# Side-chain replacements in a minibinder against a histidine-containing phosphotransfer protein

How can a small helical protein cover exposed hydrophobic side chains while satisfying the polar groups around them? This is the problem posed by a site on a histidine-containing phosphotransfer protein from flowering plants (Mesangiospermae). Its helices present leucine, isoleucine and phenylalanine among glutamines, serines and acidic residues, with a polar loop alongside.

Target sequence: MHRRLASMRKSLLDQGFLDEQFIQLEELQDDSNPNFVEEIAASYYRDSARQMLNIDQALDKYPLDFAKLDNLMHQFRGSSSSIGAKKVKNESTQFQEHCRTGNAEGCRRTYRQLKKEYATLKKKLEAYFQLARQAGPLETASRPK

Starting binder, 63 residues: MSEAELELAEKRRKVRRFVEENKGKIPLSPGLKPQVVRQFRRMLKKMGVPPEEAERYVKIVFG

Folding the sequences together gives this model.
Amino acid sequence: MHRRLASMRKSLLDQGFLDEQFIQLEELQDDSNPNFVEEIAASYYRDSARQMLNIDQALDKYPLDFAKLDNLMHQFRGSSSSIGAKKVKNESTQFQEHCRTGNAEGCRRTYRQLKKEYATLKKKLEAYFQLARQAGPLETASRPK
Amino acid sequence: MSEAELELAEKRRKVRRFVEENKGKIPLSPGLKPQVVRQFRRMLKKMGVPPEEAERYVKIVFG
């Protein structure tokens, strides 16, 4: 069970869904708070939902306010960087580049890709945490009935 | 040395390594930072790190 967890973690890192910031968060988790990283991820999901709603609303305005979009995406990029969401962070950086050049089509295209990468990451993290809960303390690995 | 003492010593070593590797390198969004800093402080206290030293580590790691 612990080897499967480590293998899945390595896979998420190798595929670029996560970066080393996630590992740094895991180093803070201990026996007294065994769900710490999962709780941080839950906070990230809540913050991200709010942030993406604000970005959705700003993208519905005409003309686009690129300075506002850049600022809103900066906040989302900060949250994604904090959890180690590498692909999501990279898309948010590209979105900000389009804001700086006034490229409305680039912003919309990049935002669609960002939402796809975020949804994929959330699914993979939920599966990772489910496996982490199953791995539990060593005594649960012995399959008690 | 007991198994508990060996485990604590290992945790203290990990904390020092974490601090050294992360000097000013963990920018956290305002929405996440309080939870992470609170957890870090709790870990340092459990490992017997004095409060003044713990606050120095918090500043080193989290700015």

All structures and outcomes here are predicted by modelling, and none has been checked by experiment. Each step makes one replacement in the template, the best binder so far.

## Step 1: p.Val36Met

With p.Val36Met, the modelled interface deteriorates, and the starting design remains the template. Val36, in binder helix 2, rests against target Leu25, Phe36 and Ile40, whereas the methionine variant cannot be placed reliably. Both side chains are hydrophobic, so length or shape is the likely difficulty.

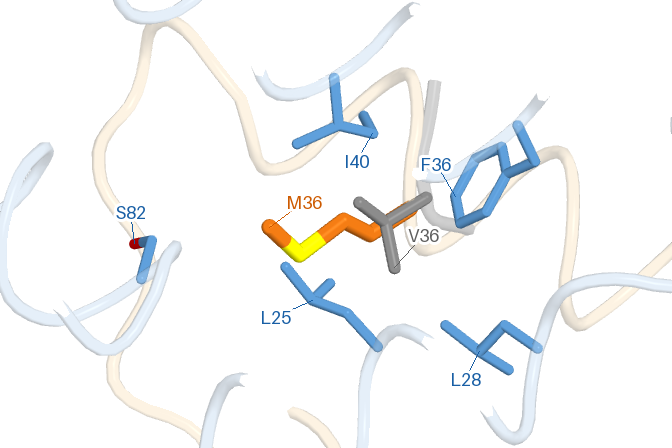
The p.Val36Met site, with the old side chain gray, the new one orange, and target Leu25, Leu28, Phe36, Ile40 and Ser82 blue. Only one of the repeated predictions is pictured each time, with dashes for its possible hydrogen bonds; the text follows the consensus of the predictions, so the two can differ.

## Step 2: p.Lys25Arg

The replacement p.Lys25Arg leaves the modelled interface essentially unchanged and is not kept. In the binder loop, lysine grazes target Gln21, while arginine retains the positive charge but finds no consistent partner.

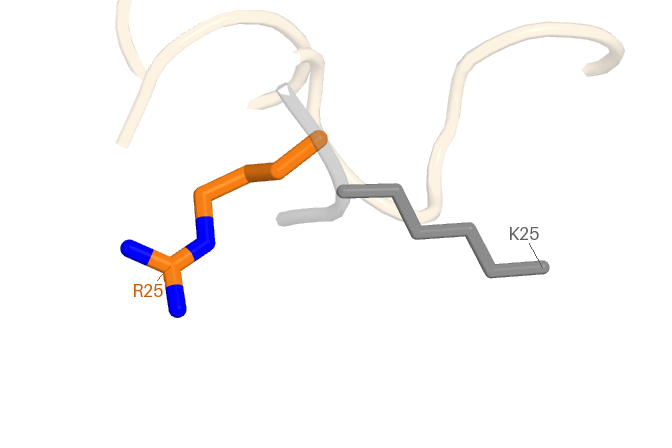
Close-up of p.Lys25Arg, with no target residue near enough to draw.

## Step 3: p.Ile26Met

The modelled interface improves with p.Ile26Met, which enters the template. Isoleucine at this loop position touches target Gln24, and methionine reaches target Gln21 and Leu25 as well. The added reach may help, but so may the removal of isoleucine's branch next to the backbone.

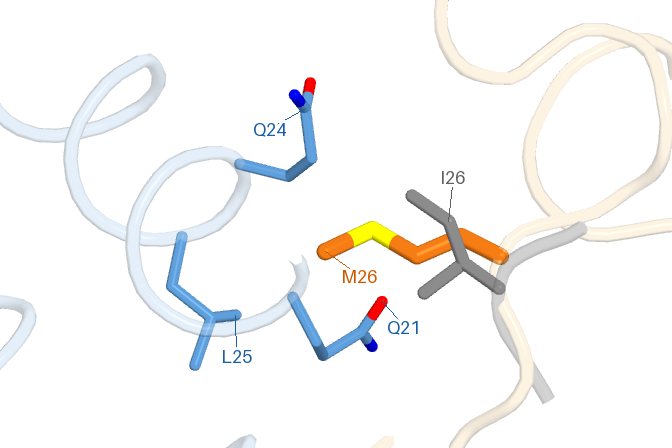
The p.Ile26Met site beside target Gln21, Gln24 and Leu25.

## Step 4: p.Met47Ala

After p.Met47Ala, the modelled interface improves greatly, and this variant becomes the template. Neither residue at this helix 2 position contacts the target consistently. Elsewhere, binder Met26 loses its packing with target Leu25, and binder Met43 with target Leu28. Alanine generally suits helices, but the contacts do not explain the gain.

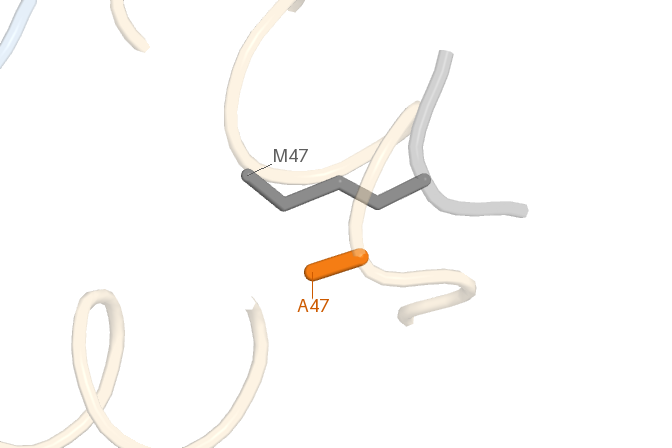
Close-up of p.Met47Ala, with no target residue within drawing range.

## Step 5: p.Leu32Ser

The modelled interface deteriorates sharply with p.Leu32Ser, so the template keeps leucine. Leu32, in binder helix 2, lies against target Ile40 and Ser43, whereas serine only brushes the latter.

The binder shifts, and although its Met43 regains target Leu28, its Asn22 stops packing against target Gln24. Hydrogen bonds also disappear between the binder Ser29 backbone and target Ser82, and between binder Gln35 and target Ser43. Leucine's bulk probably helps hold these neighbours in register.

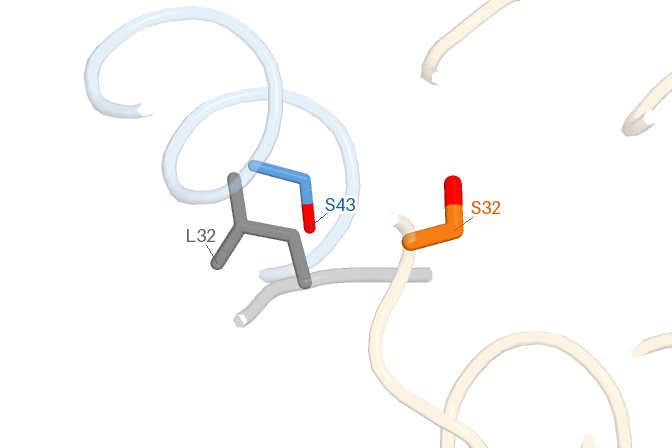
The p.Leu32Ser site and target Ser43, with the old binder superimposed on the new pose.

## Step 6: p.Lys11Arg

Introducing p.Lys11Arg makes no appreciable difference to the modelled interface, and the template stands. Neither side chain at this helix 1 position engages the target steadily, which probably explains the tolerance.

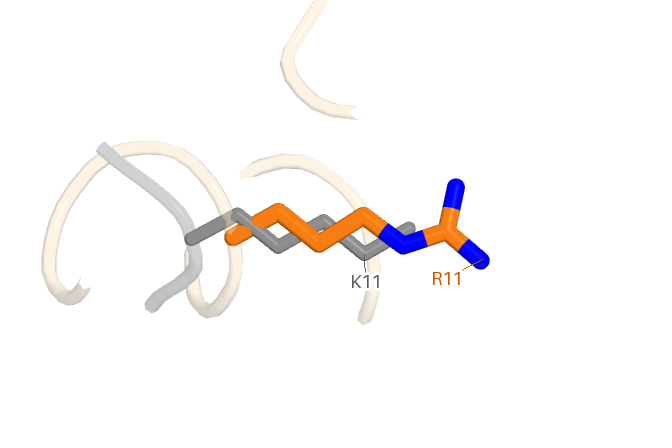
Close-up of p.Lys11Arg, with no target residue close enough to show.

## Step 7: p.Gln39Phe

With p.Gln39Phe, the modelled interface deteriorates severely, and glutamine stays. Gln39, in binder helix 2, hydrogen-bonds to the target's Leu28 backbone and Asn33, and packs against both residues and target Phe36. The phenylalanine variant has no dependable placement. Its ring cannot reproduce the amide's hydrogen bonds and may also crowd the site.

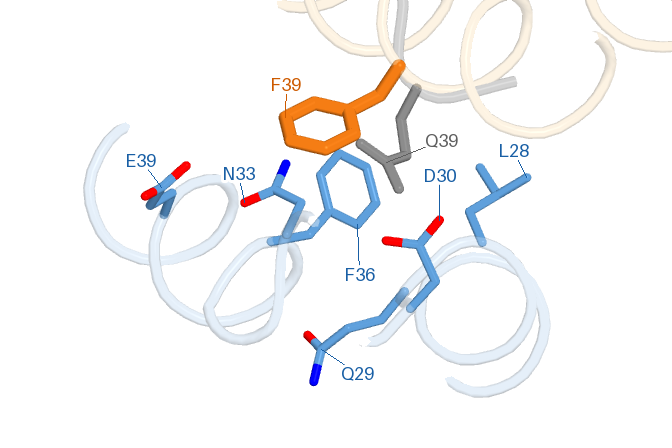
The p.Gln39Phe variant overlaid on the earlier pose, with target Leu28, Gln29, Asp30, Asn33, Phe36 and Glu39.

## Step 8: p.Leu32Tyr

The modelled interface holds roughly level with p.Leu32Tyr, which is not adopted. Like leucine, tyrosine touches target Ile40, but it exchanges target Ser43 for Ser79 and Ser82 and hydrogen-bonds to target Asp47. Binder Ser29 and Gln39 gain hydrogen bonds to target Ser82 and Asp30, respectively, while binder Gln35 loses its hold on target Ile40 and Ser43.

These changes appear to cancel. Together with the serine result, they suggest that binder position 32 needs a substantial nonpolar surface but accepts different shapes.

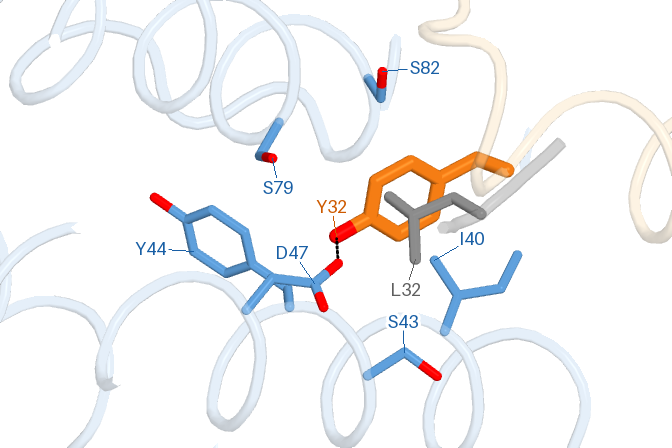
The p.Leu32Tyr site among target Ile40, Ser43, Tyr44, Asp47, Ser79 and Ser82.

## Step 9: p.Met26Ser

With p.Met26Ser, the modelled interface improves, and serine joins Ala47 in the template. Methionine touches target Gln21 and Gln24, while serine has no lasting target contact. Neighbouring binder Lys25 now hydrogen-bonds to target Gln21, although binder Phe18 and Val36 lose packing with target Glu27 and Phe36, respectively.

Serine outranks methionine, which outranks isoleucine, so direct packing does not account for the order. An unbranched residue may let the binder loop settle more favorably.

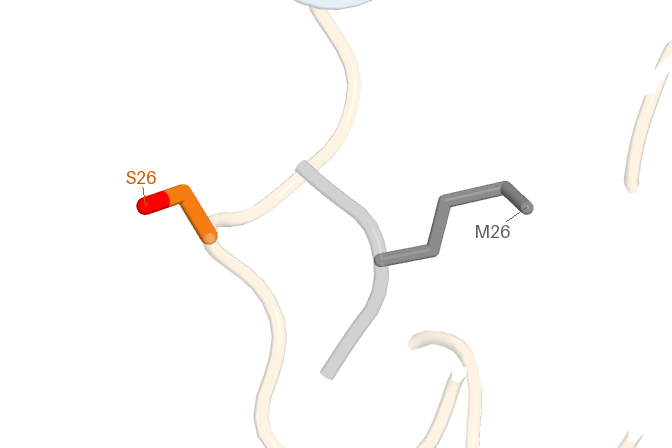
Close-up of p.Met26Ser, with the old binder superimposed on the new pose and no target residue near enough to draw.

## Step 10: p.Glu21Arg

The charge reversal p.Glu21Arg leaves the modelled interface much as it is, and glutamate is retained. Glu21, in binder helix 1, hydrogen-bonds to target Gln24, and arginine packs against that residue instead. A neutral partner plausibly accommodates either charge.

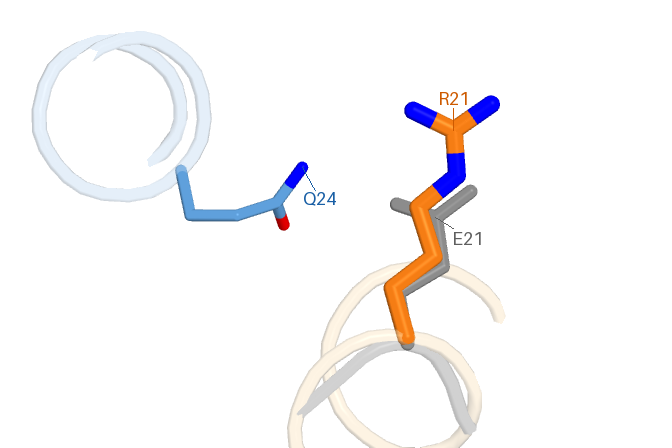
The p.Glu21Arg site next to target Gln24.

## Step 11: p.Lys46Ser

After p.Lys46Ser, the modelled interface fares about the same, so the template is unaltered. Lys46, in binder helix 2, forms a salt bridge with target Asp30 and a hydrogen bond with target Ser32. Serine keeps neither. Such pairings compete with water, which may explain why losing them costs so little.

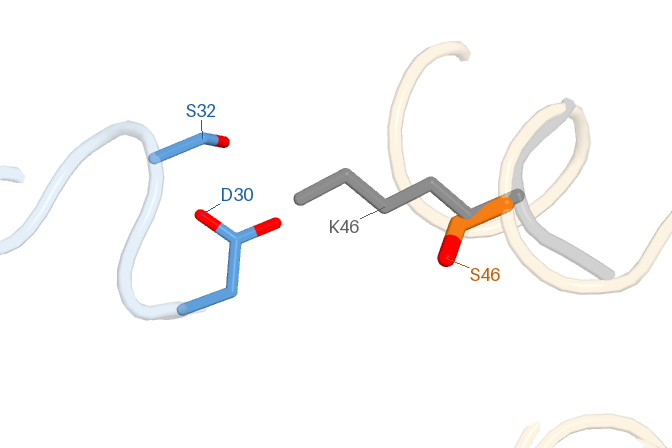
The p.Lys46Ser site with target Asp30 and Ser32.

## Step 12: p.Gln39Tyr

The replacement p.Gln39Tyr makes the modelled interface deteriorate greatly and is discarded. Glutamine's hydrogen bonds to the target's Leu28 backbone and Asn33, and its packing with target Leu28 and Phe36, give way to an uncertain arrangement. A hydroxyl at the end of a rigid ring apparently cannot stand in for the amide.

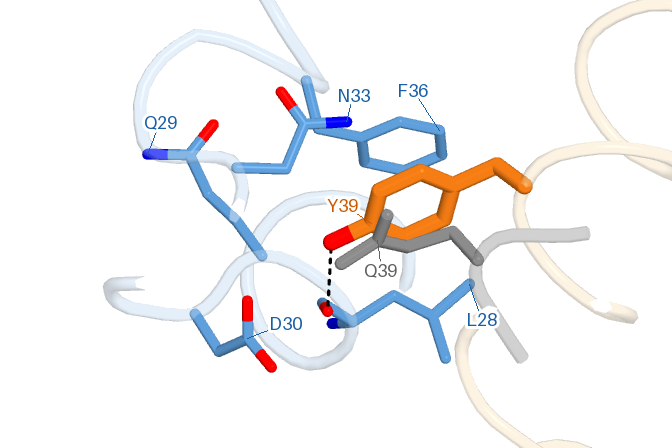
The p.Gln39Tyr site with target Leu28, Gln29, Asp30, Asn33 and Phe36.

## Step 13: p.Val36Arg

The modelled interface deteriorates steeply with p.Val36Arg, and valine remains. In this template, binder Val36 sits against target Leu25 and Ile40, while the arginine variant finds no convincing position. A long, charged side chain is probably hard to accommodate on this hydrophobic patch.

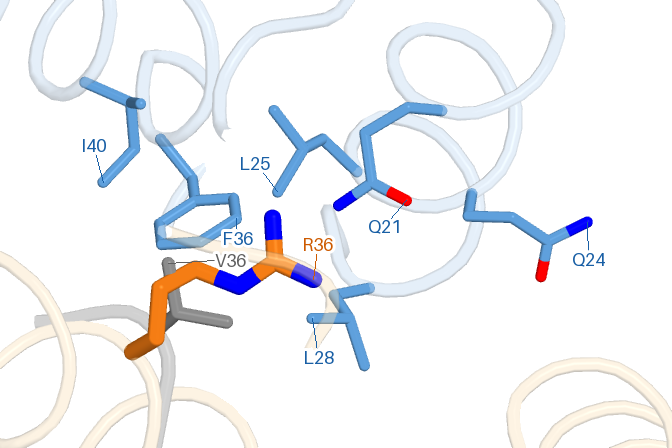
The p.Val36Arg variant overlaid on the earlier pose, with target Gln21, Gln24, Leu25, Leu28, Phe36 and Ile40.

## Step 14: p.Val36Trp

With p.Val36Trp, the modelled interface deteriorates heavily, and the template stands. Where valine touches target Leu25 and Ile40, tryptophan spreads over target Gln21, Gln24, Leu25 and Leu28. Binder Arg42 gains a hydrogen bond to target Ser32, but binder Glu21 loses its bond to target Gln24, and binder Leu32 leaves target Ile40.

Broader contact need not mean a better fit. Methionine, arginine and tryptophan are all larger than valine and all fare worse, suggesting that space is limited.

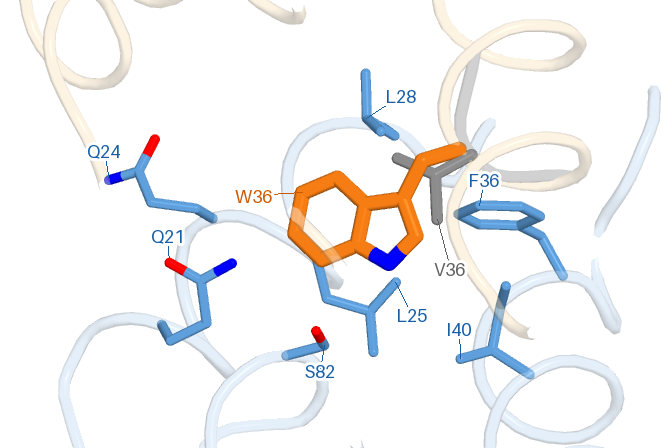
The p.Val36Trp site among target Gln21, Gln24, Leu25, Leu28, Phe36, Ile40 and Ser82.

## Step 15: p.Gln39Leu

A large deterioration of the modelled interface follows p.Gln39Leu, so glutamine is kept. The variant cannot be positioned with confidence. Leucine is close to glutamine in size, but its side chain cannot hydrogen-bond to the target's Leu28 backbone or Asn33. Loss of the amide, more than added bulk, is thus the likeliest problem shared by leucine, phenylalanine and tyrosine.

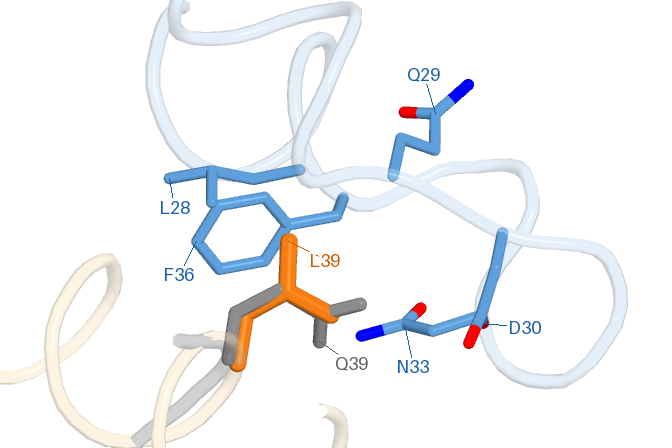
The p.Gln39Leu site beside target Leu28, Gln29, Asp30, Asn33 and Phe36.

## Step 16: p.Arg42Lys

The modelled interface is little affected by p.Arg42Lys, which is not carried forward. Arg42, in binder helix 2, only skims target Asp30, Ser32 and Asn33, and lysine has no steady partner. Binder Phe18 regains contact with target Glu27, without evident benefit.

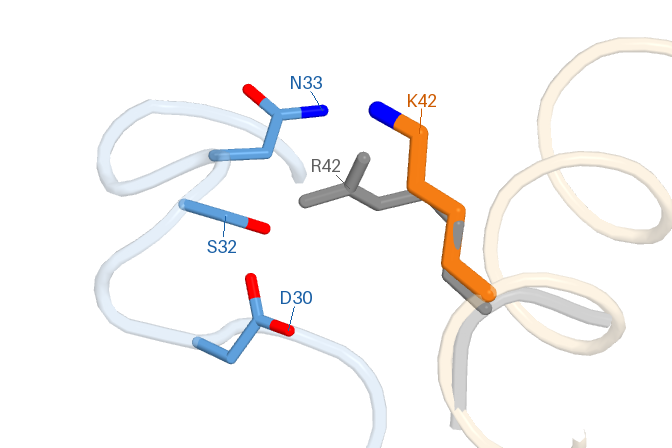
The p.Arg42Lys site with target Asp30, Ser32 and Asn33.

## The final template: p.Ile26Ser + p.Met47Ala

The best design overall carries p.Ile26Ser + p.Met47Ala, with Ser26 reached by way of methionine. Its modelled interface improves greatly on that of the starting binder and is predicted with confidence.

Final sequence: MSEAELELAEKRRKVRRFVEENKGKSPLSPGLKPQVVRQFRRMLKKAGVPPEEAERYVKIVFG

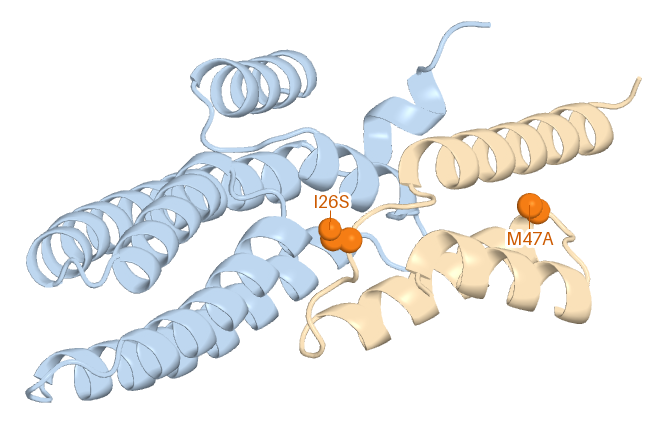
The whole final complex, with the target pale blue, the binder pale orange, and the p.Ile26Ser + p.Met47Ala side chains as orange spheres.

## What this target wants from a binder

The predictions favor an interface carried by binder positions 32, 36 and 39 in helix 2. Position 32 calls for a sizeable residue, leucine or tyrosine, against target Ile40. Position 36 does best with compact valine against target Leu25 and Ile40. Position 39 favors glutamine, which hydrogen-bonds to the target's Leu28 backbone and Asn33. Binder Phe18 and Phe40 cover target Leu28, and binder Asn22, Ser29 and Gln35 add hydrogen bonds, though no step tests these residues directly.

Small residues are favored at binder positions 26 (serine) and 47 (alanine), although neither makes steady target contact. The replacements tried at binder positions 11, 21, 25, 42 and 46 matter little, even when a salt bridge is lost. For predicted binding, the changes to avoid are shrinking binder Leu32 to serine, enlarging Val36, and removing the amide of Gln39.